Engineer: The target is a DUF192 domain-containing protein from Leptospira, possibly just one domain of it, and the binder is a nanobody.

Target sequence: MFTRFCLSFLLFLVVVCKQAESFPSQTNTPEILFGSVADRVLKLEIANSPSTRATGLMYRTKLGEDEGMLFVFPRPDYLNFWMKNTLIPLSIGYFSEDMRLLESFDMKPNQTDEVYNASRPAMYALEVNQGWFAKHKIGKDAVLTLERKVSAKD

Starting nanobody: EVQLVESGGGLVQPGGSLRLSCAASGFTFSKSWMSWVRQAPGKGLEWIGRISATGSTKYNPSLESLVTISRDNSKNTLYLQMNSLRAEDTATYYCARSEYDPDSRYFQLSSDVWGQGTTVTVSS

What does the site look like?

Analyst: It spans a helix carrying target R53 and A54, a loop and strand region from F73 to T86, and a loop from T112 to S119. The nanobody meets it mainly through CDR3, with help from CDR1 and the framework. Numbering is sequential along each chain, not an antibody scheme. All structures and binding effects here are computed predictions, not experimental measurements. The best design so far serves as the template for each mutant.

Engineer: What does F107→V do in CDR3?

Analyst: It scores far below the template and is dropped. F107 forms backbone hydrogen bonds with target N80 and rests against N80 and V115. The valine mutant cannot be placed reliably, so its contacts are unknown, but a short, branched side chain may be unable to fill the ring's space.

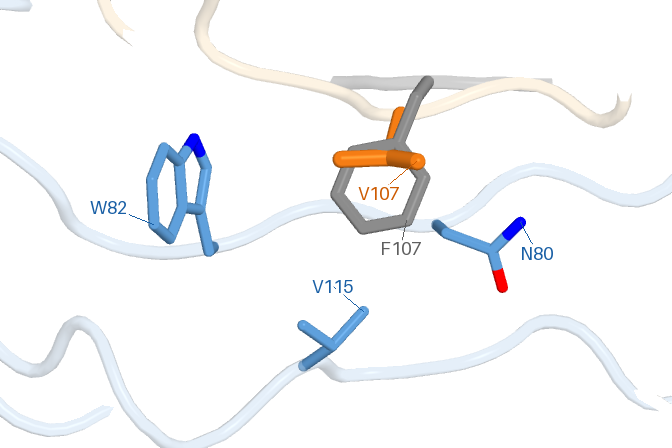
F107→V beside target N80, W82 and V115, with the old side chain gray, the new one orange and target residues blue. Dashes in these pictures mark polar contacts in a single prediction; the text counts only contacts that most of the models share.

Engineer: And Q108→L, next along the loop?

Analyst: This is predicted to be beneficial, and the mutant becomes the template. Glutamine lies against target F73, D77 and L79 and hydrogen-bonds to D77. Leucine gives up that bond and the L79 contact but stays against F73 and D77. A nonpolar side chain probably suits the F73 ring better.

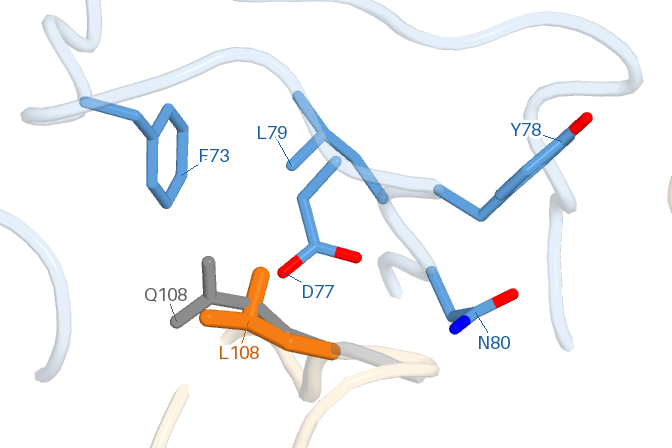
Q108→L with target F73, D77 and L79.

Engineer: How does S104→K fare, also in CDR3?

Analyst: It scores about level with the template, so serine stays. Either residue touches target A54 and hydrogen-bonds to W82 through the backbone, which needs no particular side chain. Nearby, binder Y106 loses its contact with target A54.

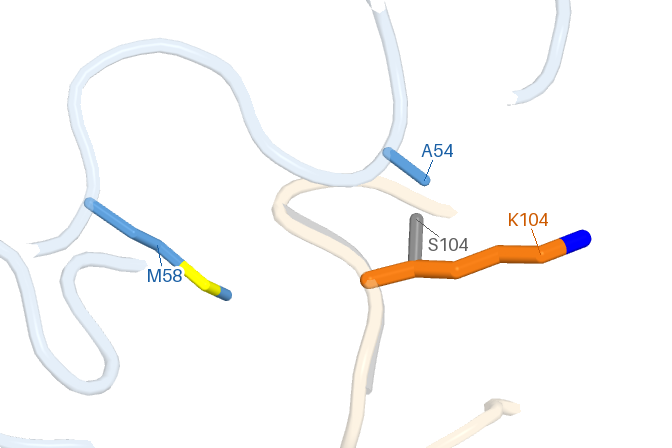
S104→K with target A54 and M58.

Engineer: What about its neighbour, R105→P?

Analyst: The substitution is predicted to be deleterious and is not kept. Arginine forms a salt bridge with target E127 and hydrogen bonds to T86 and the backbones of A54 and W82. Proline touches target R53, A54, M58 and F71 and retains backbone pairing with W82, but loses the other polar links. Its lack of both a charge and a backbone NH plausibly explains the cost.

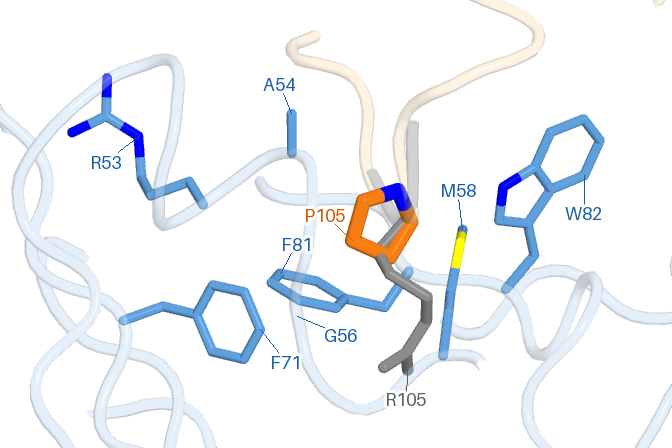
R105→P among target R53, A54, M58, F71 and W82.

Engineer: What happens with D101→W in CDR3?

Analyst: That mutant scores far below the template, so aspartate remains. Both residues only graze target W82. Elsewhere, binder D103 gains a salt bridge to target K84, and binder N60 loses a hydrogen bond to the backbone of target S119. These contacts do not explain so large a drop.

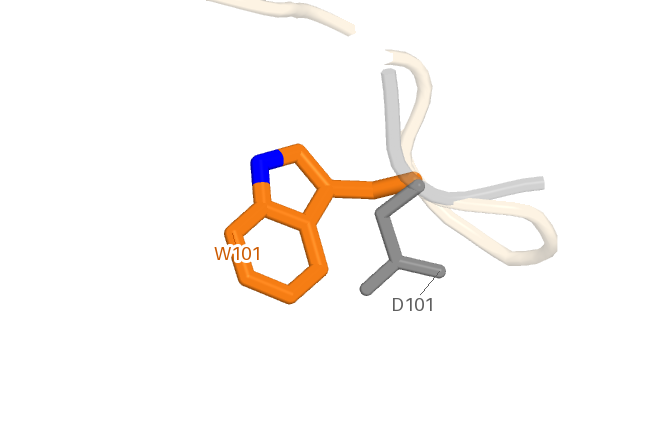
D101→W, with no target residue near enough to be drawn.

Engineer: Suppose S56→R and K58→R in CDR2 come together with Y100→V in CDR3?

Analyst: The combination scores above the template, and all three carry forward. S56 has no steady partner and K58 only brushes target N117, whereas both arginines form salt bridges with target E114. Binder R58 also lies against target N117 and hydrogen-bonds to the V115 backbone. Valine keeps the tyrosine's contact with target W82. Charge pairing with the acidic loop may help, but no substitution can be credited alone.

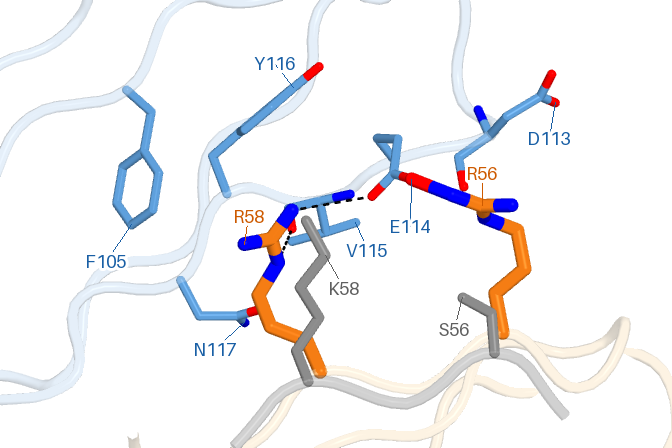
S56→R and K58→R near target E114, V115 and N117.

Engineer: Back in CDR3, what about L108→G?

Analyst: It is predicted to be deleterious, and leucine stays. Without a side chain, the position loses target F73 and only skims D77, Y78 and N80. Lost nonpolar contact and a looser backbone are both plausible causes.

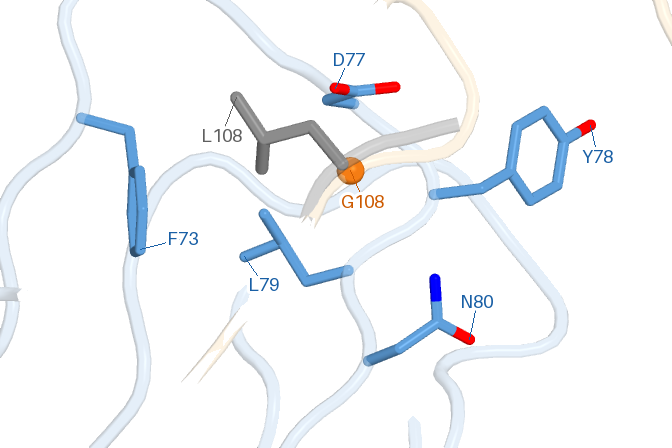
L108→G with target F73, D77, Y78 and N80.

Engineer: And L108→N?

Analyst: Asparagine scores far below the template and is discarded. It touches and hydrogen-bonds to target D77 but misses F73. Together with glutamine and glycine, this suggests that nonpolar contact with F73 is worth more than a bond to D77.

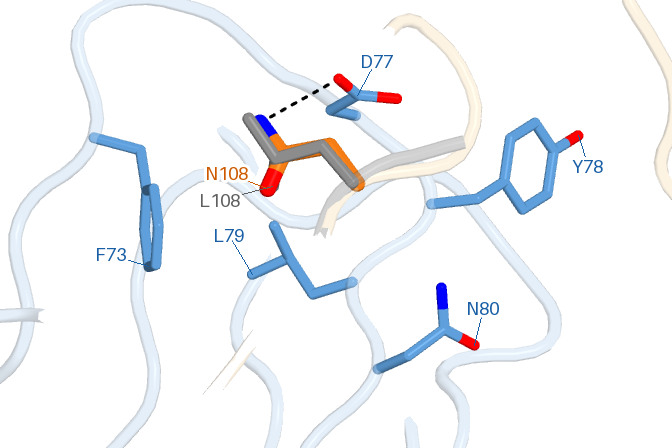
L108→N beside target F73 and D77.

Engineer: What does S104→K do on the present template?

Analyst: Here it is predicted to be beneficial, so K104 is adopted. Like serine, lysine touches target A54 and keeps the backbone bond to W82. Binder R50 no longer rests against target V115, and binder P102 loses its bond to target K84. The contacts do not explain the gain, but a substitution's outcome can apparently depend on the rest of the sequence.

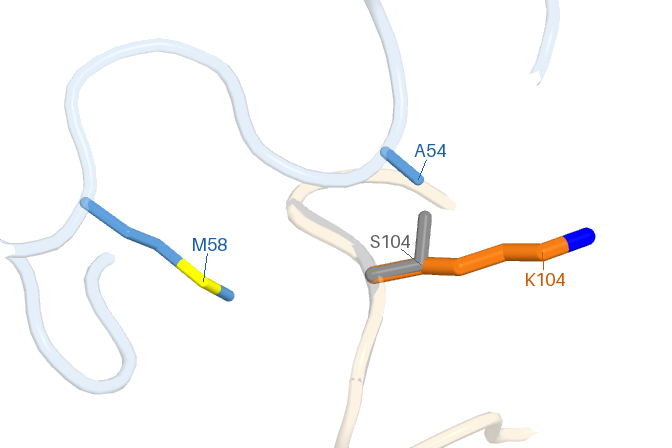
S104→K near target A54 and M58.

Engineer: How about L109→R, further along CDR3?

Analyst: It is predicted to be strongly deleterious, and the template stands. Leucine pairs its backbone with that of target Y78 and nestles against that residue. The arginine mutant has no dependable modelled position. Perhaps a long, charged side chain fits poorly beside that ring and disturbs the pairing.

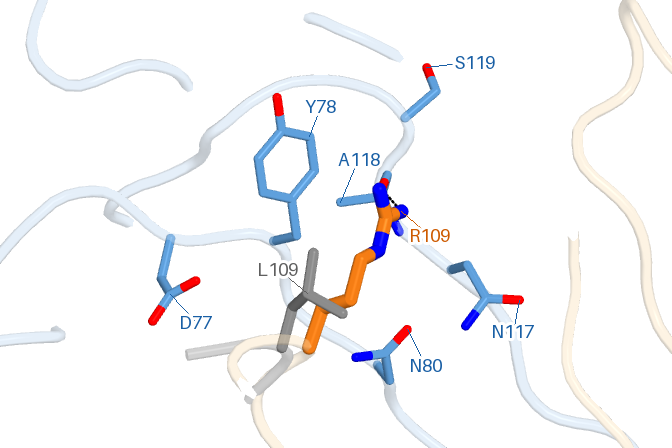
L109→R with target Y78, N117 and S119.

Engineer: What comes of W33→K in CDR1 with R105→T and F107→Y in CDR3?

Analyst: This mutant scores below the template, and none of the three is kept. Lysine trades the tryptophan's contacts with target D113, E114 and V115 for a hydrogen bond to the T112 backbone. Threonine keeps backbone pairing with target A54 and W82 but loses E127, T86 and M58. Tyrosine holds target N80 but loses W82 and V115. Binder R50 also loses its links to target E114 and V115, while binder T54 gains one to target D113. The cost cannot be assigned to any single substitution.

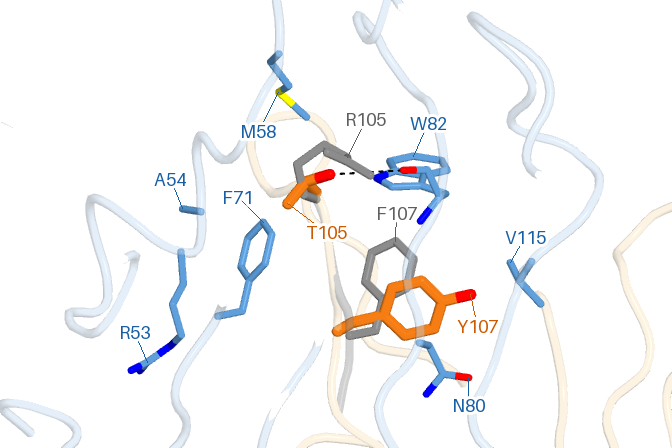
R105→T and F107→Y among target A54, M58, N80, W82 and V115.

Engineer: And W33→H by itself?

Analyst: Histidine scores below the template, so tryptophan stays. The smaller ring makes only glancing contact with target T112, D113 and V115, and binder R50 shifts from target E114 and V115 to N80. The broad tryptophan ring probably covers this loop better.

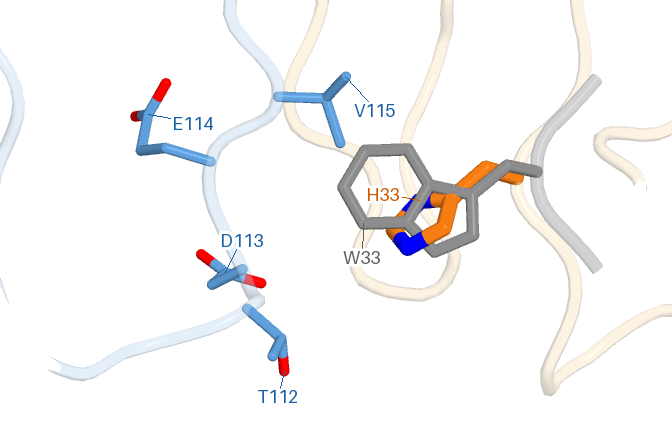
W33→H beside target T112, D113, E114 and V115.

Engineer: How does L108→G fare with binder K104 in place?

Analyst: It again scores below the template, and leucine is retained. Glycine loses target F73 and only brushes D77, Y78 and N80. Binder L109 gains a backbone hydrogen bond to target D77, which seems not to make up for the missing side chain.

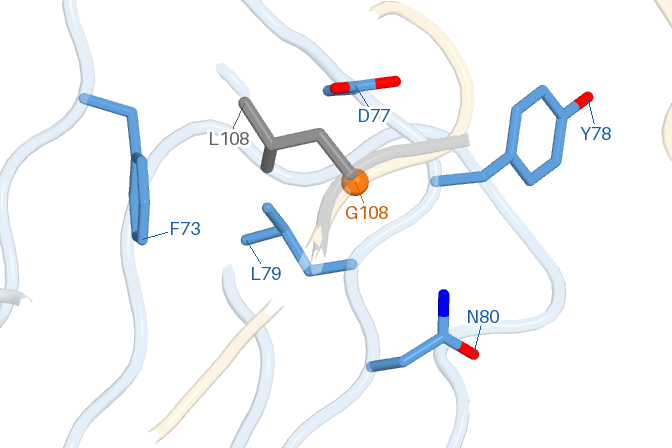
L108→G near target F73, D77, Y78 and N80.

Engineer: In CDR2, what does R50→V do?

Analyst: It is predicted to be neutral, leaving the template unchanged. Arginine forms a salt bridge with target E114 and hydrogen bonds to N117 and the V115 backbone, while valine scarcely reaches N117. Those polar links seem to bring little net benefit, perhaps because stripping water from arginine offsets them.

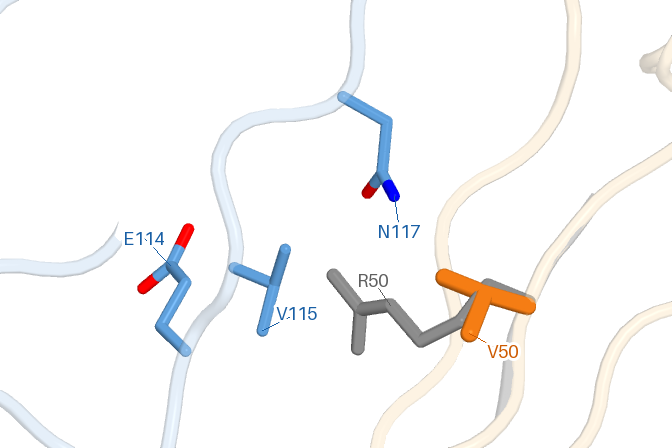
R50→V with target E114, V115 and N117.

Engineer: And R50→F?

Analyst: Phenylalanine is predicted to be beneficial and joins the template. Its ring lies against target V115 and N117 in place of arginine's polar links. Binder W33 trades target D113 and E114 for W82, binder R58 gains a hydrogen bond to target N117, and binder P102 regains its bond to target K84. A large nonpolar side chain may cover surface that valine is too short to reach.

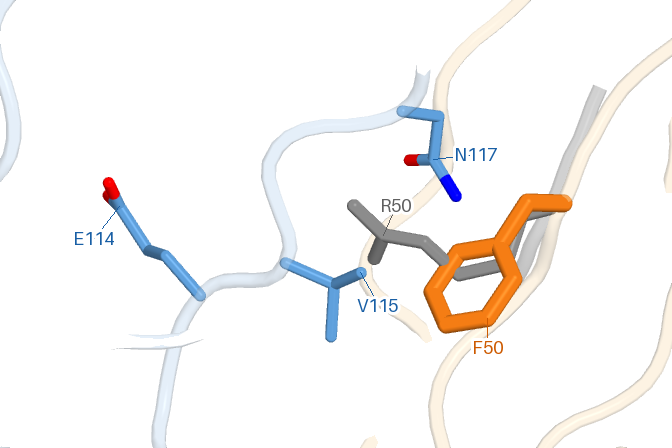
R50→F with target E114, V115 and N117.

Engineer: Which design is best overall?

Analyst: The one carrying R50→F, S56→R, K58→R, Y100→V, S104→K and Q108→L. It scores far above the starting nanobody, and its interface is predicted with confidence.

Final nanobody: EVQLVESGGGLVQPGGSLRLSCAASGFTFSKSWMSWVRQAPGKGLEWIGFISATGRTRYNPSLESLVTISRDNSKNTLYLQMNSLRAEDTATYYCARSEVDPDKRYFLLSSDVWGQGTTVTVSS

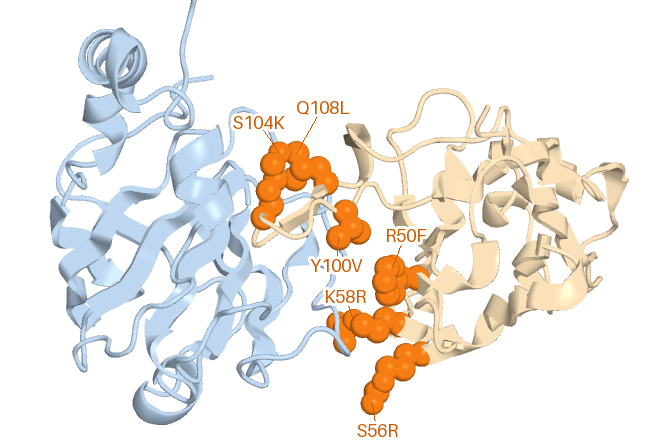
The final complex, with the target pale blue, the binder pale orange and side chains that differ from the start as orange spheres.

Engineer: So what does this target want from a binder?

Analyst: The predictions favor a CDR3 whose backbone pairs with target A54, W82, N80 and Y78 through binder positions 105, 107 and 109. Along that stretch they prefer arginine at 105 to reach target E127, phenylalanine at 107 against target N80 and V115, and leucines at 108 and 109 beside target F73 and Y78. Lysine at 104 is neutral or helpful, depending on the template.

Around target V115, they favor large aromatic rings at binder 33 and 50. Arginines at binder 56 and 58, near target E114 and N117, are supported only as a set with valine at 100. The predictions argue against shrinking the rings at binder 33 or 107, and against proline at 105, glycine or a polar amide at 108, arginine at 109, and tryptophan at 101, even though that position hardly meets the target.